# Substitutions in a minibinder against MsrA

The target was peptide methionine sulfoxide reductase MsrA.

Target sequence: MEKATFAGGCFWCMVTPFDELPGIEGIVSGYAGGETENPSYEDIKTGTTGHREVVQITFEPDIFPYEKLLELYWQQIDPTDVEGQFHDRGPQYRTAIFYHNELQMEQAIESKKKLEQSGIFKKPIVTDILPAAPFYPAEDYHQDFHKKNPDEYKLDRKKSGRDEFIKEHWD

Starting minibinder sequence: SFRDLSDEQKDRRALFWEDPGFFDAVVREVRRRAIAAGRGGNFSSADFYEVMRELIPRYSPEERARFRERLLRRQ

Backbone model:
């Protein structure tokens, strides 16, 4: 088992492409990358903690390779946005890959390079590639939000513009 | 273990690991279906499994056997 940690904006939205896929043992919404210990959701919303909203995936790399997690990740985000993700503005919504070992670092760097070379995006790819940092699980209310509050989730995701962006860039 | 998997599960794992074209085709098709259903680019794991099951038969038995062999050698 390994962990993969991705920041892609709203962590409610970042769960569904990964949950329940072959070899995915768990996915937890949380906070990482800042210096504040044990941050609350309210702390994170201020944009002052240095933390990003993340999902942390526990996966079996012999069943689901990290390289394929990266391929799905890039397809879920706007990797050119320096100020947030879609309608979510602020540093807590900036994109990042938090690598947990040297192989993950190498694969993340290579995947970013391939994306840059693909020409899919006309602006520079600004997603950060960072070493793993302490991970703080978000409050229970935020875990599996898409299942617990499906109507609210669908409305929020529809209003965000994420799905239209994916449609426009990925064929 | 791999030996205990059904034939479908064996082919799914072997193609998923060893054929980049298979993974790309699955992702493209789940996205196409999500768009057609009015969900934009939002798809589920259930959609992903369904498309994998539907695409496997497009490979010949000989192709599937070669991918199984490649996966076992990665062992």
């Amino acid at each position: 088992m390994e962990k993969a940690t991705f920041a892609g904006g709203c962590f409610w939205c970042m769960v569904t492409p990964f949950d329940e896929l072959p070899g995915i043992e768990g996915i937890v919404s949380g906070y990482a990358g800042g210096e504040t210990e044990n941050p609350s959701y309210e702390d994170i919303k201020t944009g002052t903690t240095g933390h990003r909203e993340v999902v942390q995936i526990t996966f079996e790399p012999d069943i689901f390779p990290y390289e394929k997690l990266l391929e799905l990740y890039w397809q879920q985000i706007d990797p050119t946005d320096v100020e947030g993700q879609f309608h979510d503005r602020g540093p807590q919504y900036r994109t990042a890959i938090f690598y947990h070992n040297e192989l993950q670092m190498e694969q993340a760097i290579e995947s970013k390079k391939k994306l840059e070379q693909s020409g899919i995006f006309k602006k520079p790819i600004v997603t950060d590639i960072l070493p793993a940092a302490p991970f703080y699980p978000a409050e229970d209310y935020h875990q599996d939000f898409h299942k617990k509050n499906p109507d609210e989730y669908k409305l929020d995701r529809k209003k965000s513009g994420r799905d239209e962006f994916i449609k426009e860039h990925w064929d | 273990s791999f030996r205990d998997l059904s034939d479908e599960q064996k082919d799914r794992r072997a193609l998923f690991w060893e054929d980049p074209g298979f993974f790309d085709a699955v992702v493209r098709e789940v996205r196409r279906r999500a768009i057609a259903a009015g969900r934009g680019g939002n798809f589920s794991s259930a959609d992903f499994y369904e498309v994998m099951r539907e695409l496997i038969p497009r490979y010949s038995p000989e192709e599937r056997a070669r991918f199984r062999e490649r996966l076992l050698r990665r062992q």

All structures and outcomes here were predicted by a model rather than measured, so real binding may differ.

## Candidate 1: S45T

S45T, in the binder's third helix, scored above the starting design. The serine had hydrogen-bonded to the backbone of target D19 and rested against E20 and L21. Threonine bonded to the backbone of target E20 instead, through both its side chain and its own backbone. Elsewhere, binder F23 reached target F64 and binder F48 reached P22 and F64, while binder N42 lost touch with target R157.

Threonine keeps serine's hydroxyl and adds a methyl group that restricts its movement. That may have settled the helix in a position better suited to the binder's aromatic residues. This candidate became the parent, the design on which further substitutions were made.

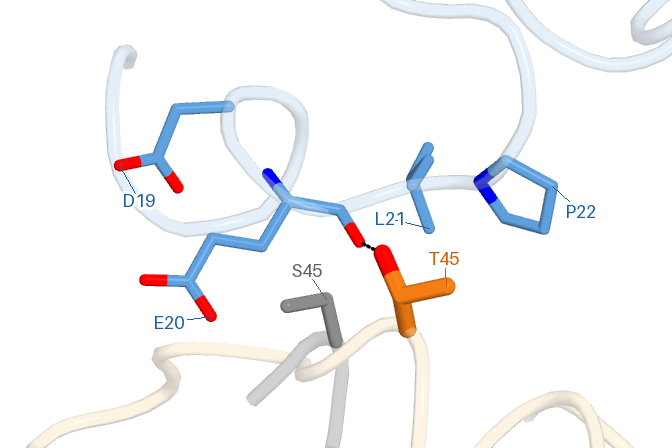
S45T beside target D19, E20, L21 and P22, with the old side chain in gray, the new one in orange and target residues in blue. The close-ups each come from a single predicted structure, whose polar contacts are dashed; a bond that most other predictions lack is treated as absent in the text.

## Candidate 2: F23Y/R70E

Predicted affinity was far lower with F23Y/R70E, and the parent was kept. Binder F23, in the second helix, had sat among target F64, K68, E71 and L72, whereas R70, in the fourth helix, had no consistent partner on the target. The candidate could not be placed reliably, so its contacts were unknown.

Tyrosine may have pushed a hydroxyl into a snug, largely nonpolar site. However, the charge reversal at position 70 could also have disturbed the binder, and neither substitution was tested alone.

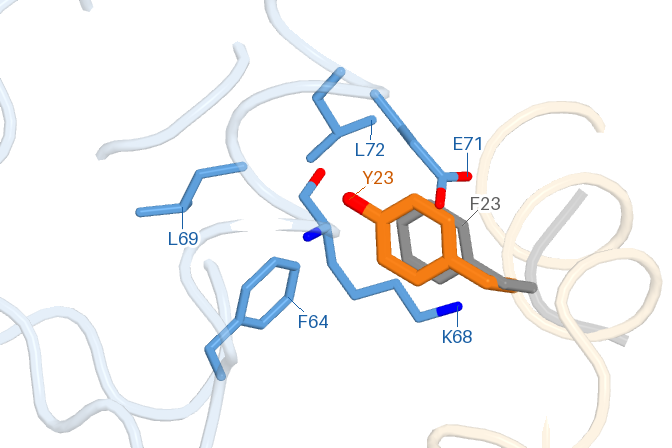
F23Y laid onto the parent's pose, with target F64, K68, L69, E71 and L72.

## Candidate 3: F16M

The modelled interface deteriorated with F16M, in the binder's first helix. Phenylalanine had lain against target F64, P65 and K68, and methionine kept only F64. New contacts appeared elsewhere: binder R13 met target D62, binder W17 hydrogen-bonded to the backbone of D62, and binder T45 gained a hydrogen bond to target E20.

In this background, those gains apparently did not make up for the surface the ring had covered. The parent still carried S45T alone.

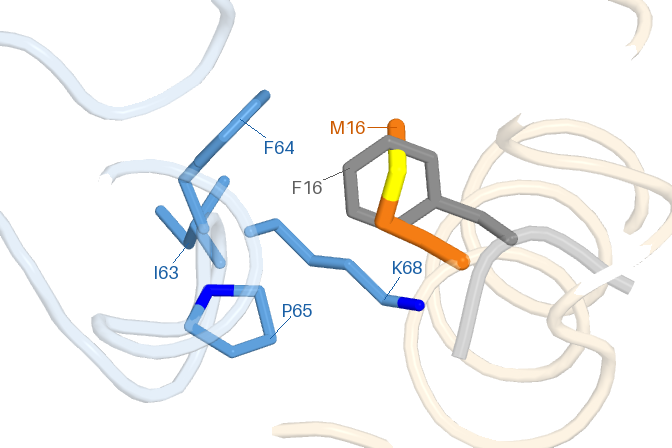
F16M next to target I63, F64, P65 and K68.

## Candidate 4: T45D

T45D had a negative predicted effect and was dropped. The main-chain hydrogen bond between binder position 45 and target E20 survived, but the bond from the side chain to the E20 backbone disappeared. Binder F43 also came away from target P17.

A charged aspartate cannot donate a hydrogen bond as serine and threonine can, and here it brought a negative charge close to an acidic target loop. Either feature could have contributed to the loss.

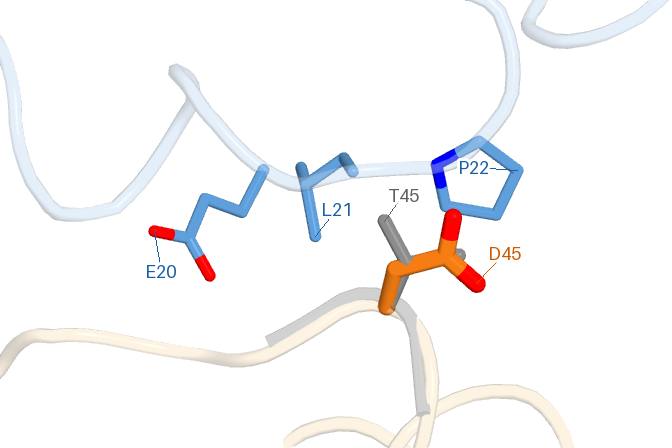
T45D alongside target E20, L21 and P22.

## Candidate 5: F23E

With F23E, the design scored far below the parent. The binder's phenyl ring had contacted target F64, K68, E71 and L72, and with glutamate in its place the prediction gave no dependable arrangement of the complex.

Target K68 might look like a salt-bridge partner, but lysine and glutamate also have hydrocarbon stems that can line a hydrophobic site. The new carboxylate probably paid heavily for shedding water beside F64 and L72, and target E71 may have repelled it. F23 stayed.

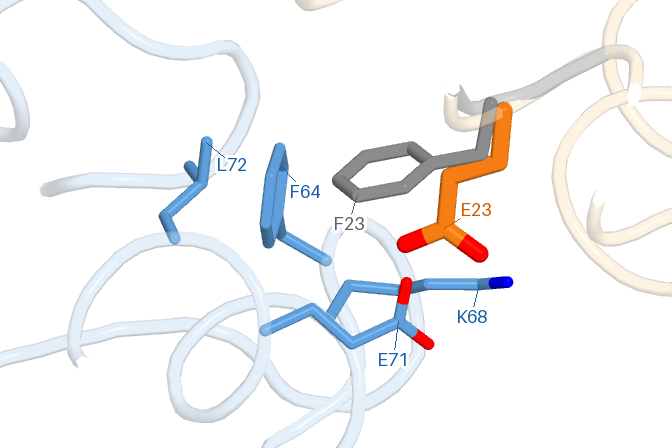
F23E superimposed on the parent's pose, among target F64, K68, E71 and L72.

## Candidate 6: F23D

Predicted affinity was also much lower for F23D, which was discarded. No trustworthy binding geometry emerged to compare with the ring's fit against target F64, K68, E71 and L72. Aspartate has the same charge as glutamate and even less nonpolar surface, so the two results together suggested that this site needed hydrophobic bulk that neither acid could supply.

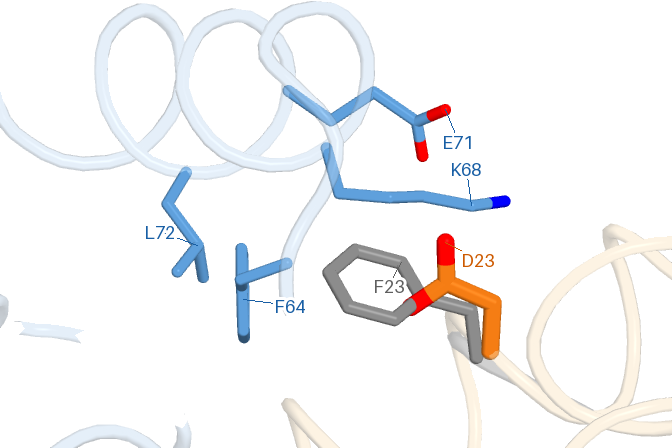
F23D overlaid on the parent's pose, near target F64, K68, E71 and L72.

## Candidate 7: F16L/F23Q

The pair F16L/F23Q had a strongly negative predicted effect, leaving the parent unchanged. The two binder phenylalanines had shared target F64 and K68, with F16 also covering P65 and F23 covering E71 and L72. Once both were replaced, the binder's position became uncertain.

Leucine is hydrophobic but smaller than phenylalanine and differently shaped, while glutamine is neutral but polar. Both could have weakened the same patch, and this candidate could not show how much each mattered.

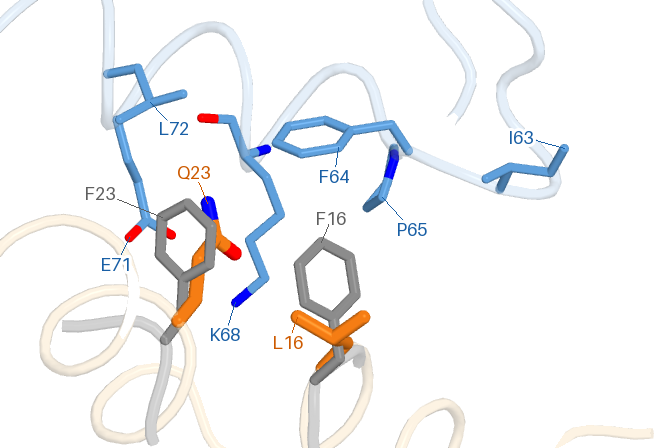
F16L/F23Q laid onto the parent's pose, with target I63, F64, P65, K68, E71 and L72.

## Candidate 8: N42R/S44T

The modelled interface improved with N42R/S44T, both in the loop before the binder's third helix. N42 had leaned on target T16. Arginine formed a salt bridge with target E20, although it also came near the like charge of target K147. Position 44 only grazed E20, whether it held serine or threonine.

A long, positive side chain reaching an acidic residue was a plausible source of the gain, but the substitutions were not separated, and threonine might have helped by shaping the loop. Both joined S45T in the new parent.

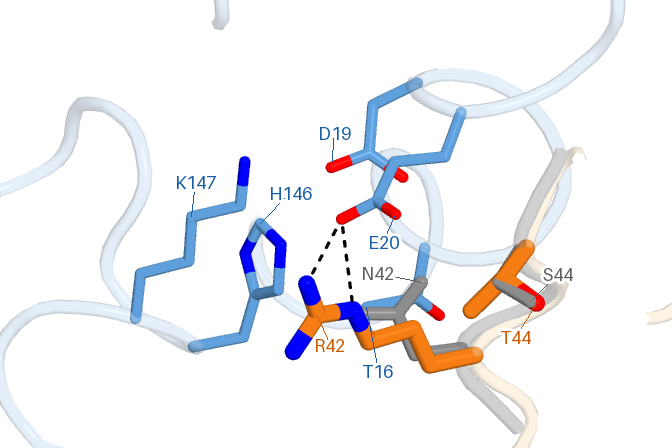
N42R/S44T with target T16, D19, E20, H146 and K147.

## Candidate 9: F23V/T45I

F23V/T45I scored far below the new parent and was not carried forward. Binder F23 had filled the space among target F64, K68, E71 and L72, and T45 had hydrogen-bonded to the backbone of target E20. The candidate's docking was too uncertain for new contacts to be read.

Valine was probably too short to stand in for the ring, and isoleucine kept threonine's branching without its hydroxyl. The loss could have come from either site or both.

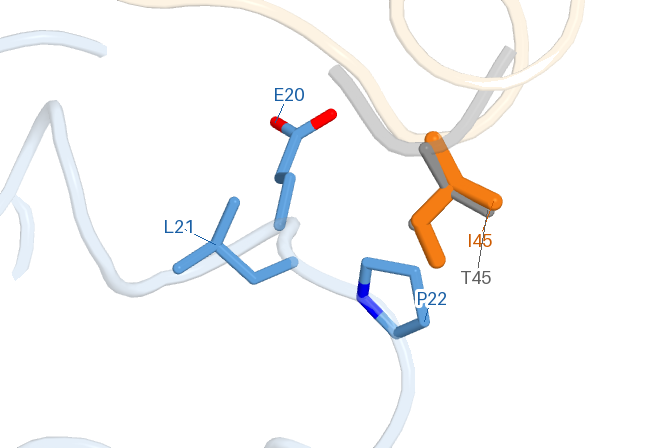
T45I placed on the parent's pose, beside target E20, L21 and P22.

## Candidate 10: V27A

V27A made predicted affinity far lower. Binder V27, one helical turn from F23, had touched target L72, and the alanine version found no well-defined placement on the target.

Alanine generally suits helices, so lost packing seemed a likelier cause than lost helical tendency. Removing two methyl groups may have opened a gap beside F23, which also rested on L72. The parent kept its valine.

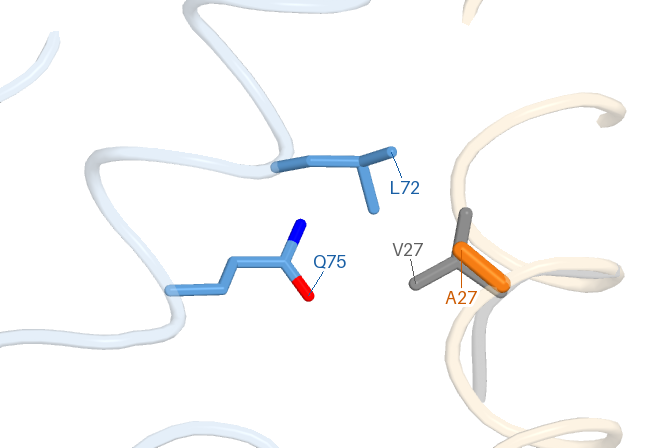
V27A overlaid on the parent's pose, with target L72 and Q75.

## Candidate 11: M52R

The predicted effect of M52R, in the binder's third helix, was large and negative. Although M52 had touched target P22 in the starting design, it had no persistent target contact in the parent, and the arginine variant could not be docked with confidence.

The contacts did not explain this result. Methionine may have supported the binder's own fold in a way that a charged residue could not, and it was retained.

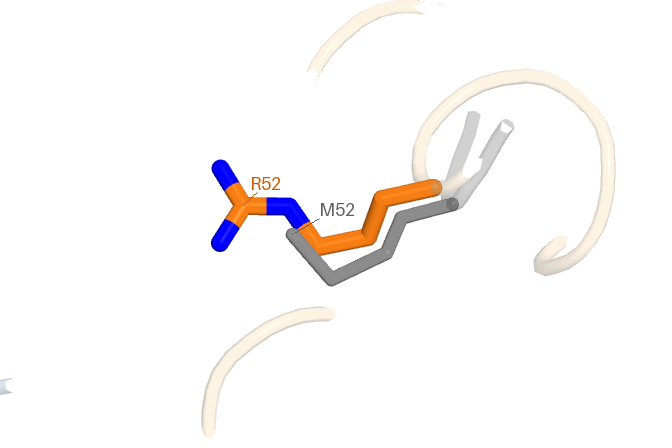
M52R laid onto the parent's pose, with no target residue close enough to be drawn.

## Candidate 12: R31G

The modelled interface deteriorated sharply with R31G. From the binder's second helix, arginine had hydrogen-bonded to target Q75 and lain against I166. With glycine, the prediction did not settle on a reliable complex.

Glycine removes the side chain and also tends to destabilize helices, so the damage may have extended to the helix that presented F23 and V27. R31 remained in the parent.

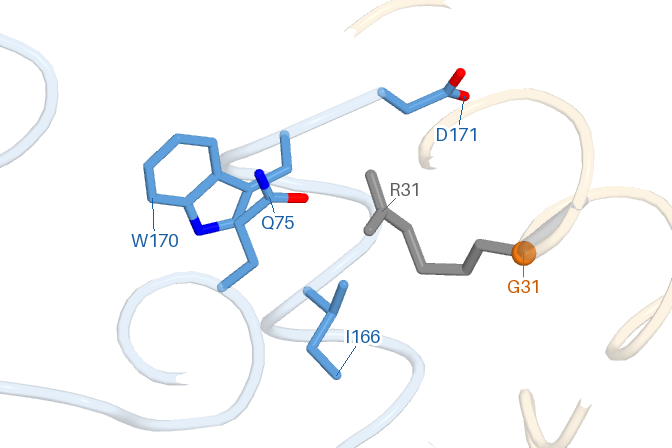
R31G superimposed on the parent's pose, near target Q75, I166, W170 and D171.

## Candidate 13: F16L

On its own, F16L scored far below the parent and was set aside. Binder F16 had covered target F64, P65 and K68, with its backbone hydrogen-bonded to K68. The leucine variant's binding mode was unresolved.

This loss occurred with F23 intact, which suggested that hydrophobicity alone was not enough at position 16. Leucine's forked end may have fitted poorly where the flat ring had lain.

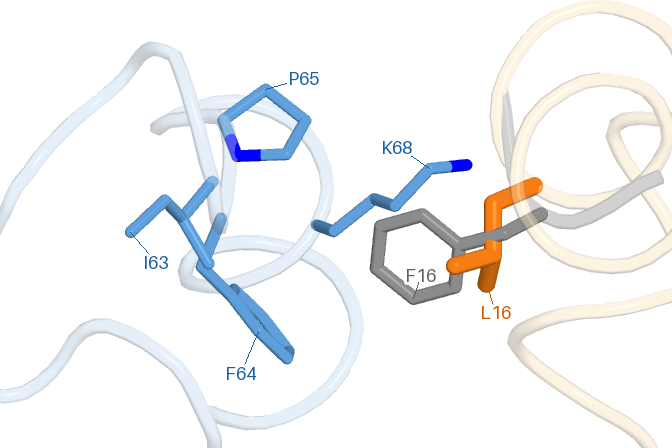
F16L placed on the parent's pose, beside target I63, F64, P65 and K68.

## Candidate 14: F16I

Predicted affinity was much lower with F16I as well, so the parent stood. The prediction was too uncertain to show what became of the contacts with target F64, P65 and K68. Isoleucine branches right beside the backbone, and it may have crowded the binder's first helix while falling short of the surface that phenylalanine reached.

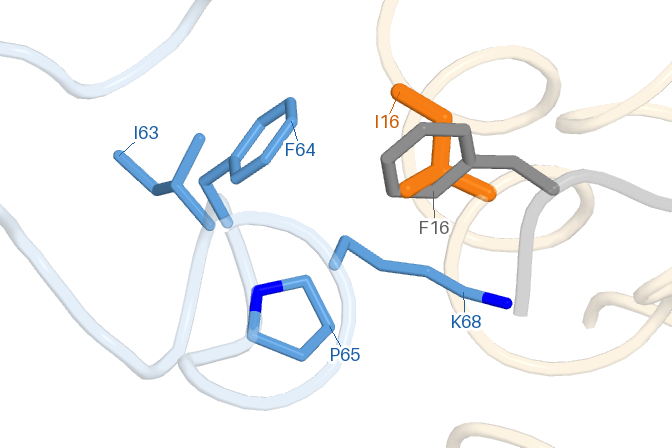
F16I alongside target I63, F64, P65 and K68.

## Candidate 15: F16M

F16M, now made on the parent carrying N42R/S44T/S45T, scored far above it and was kept. Methionine lay against target F64 and P65, giving up both the packing and the backbone hydrogen bond with K68. Binder W17 shifted its packing from target D62 to P61 and hydrogen-bonded to the P61 backbone, while binder R13 picked up D62. Binder R31 lost its contact with target I166.

Being unbranched and flexible, methionine may have adapted to this surface where leucine and isoleucine could not. Yet the same substitution had scored below its parent in candidate 3, where it missed P65. The two methionine designs differed only by N42R/S44T, so the predicted benefit depended on that loop, although the contacts did not reveal how the sites were coupled.

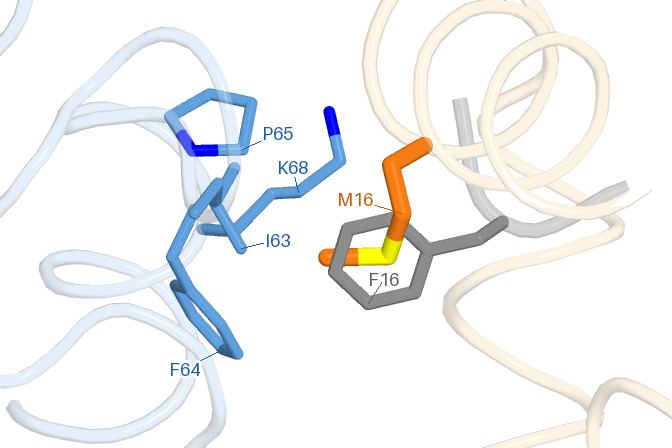
F16M with target I63, F64, P65 and K68.

## Final design: F16M/N42R/S44T/S45T

Candidate 15 was the best overall, scoring far above the starting design with a confidently predicted interface.

Final sequence: SFRDLSDEQKDRRALMWEDPGFFDAVVREVRRRAIAAGRGGRFTTADFYEVMRELIPRYSPEERARFRERLLRRQ

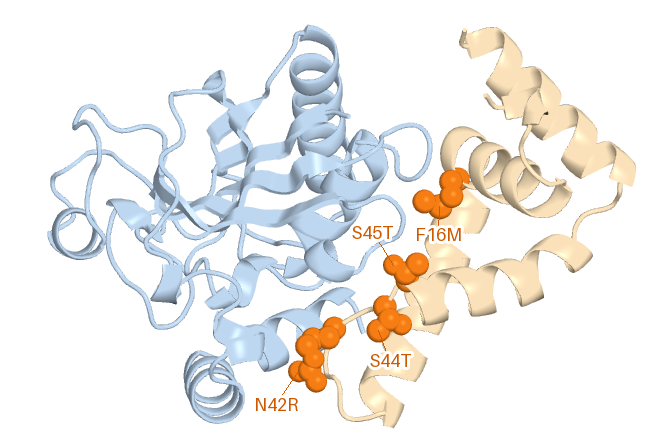
The whole final complex, with the target in pale blue, the binder in pale orange and the side chains of F16M/N42R/S44T/S45T as orange spheres.

## What the predictions favored against MsrA

The predictions favored hydrophobic cover around target F64 and L72, supplied by phenylalanine at binder position 23 and valine at 27, with arginine at 31 hydrogen-bonding to target Q75. Position 16 did best with phenylalanine or methionine against target F64 and P65, with methionine ahead only alongside N42R/S44T. Next to it, binder W17 bonded to the backbone of target P61 and D62, though it was never varied.

At the target loop around E20, the preference was for a small hydrogen-bond donor at binder position 45, with threonine ahead of serine and aspartate. Binder F43, F48 and Y49, also unvaried, together covered target P17, L21 and P22. R42 and T44 were favored as a pair, but in the final model R42 rested on target T16 without its earlier salt bridge, so that bridge did not appear essential.

The substitutions to avoid, on these predictions, were acids at 23 or 45, leucine or isoleucine at 16, alanine at 27, glycine at 31 and arginine at 52. Tyrosine, glutamine and valine at 23 also fared poorly, though each was tested only alongside a second substitution.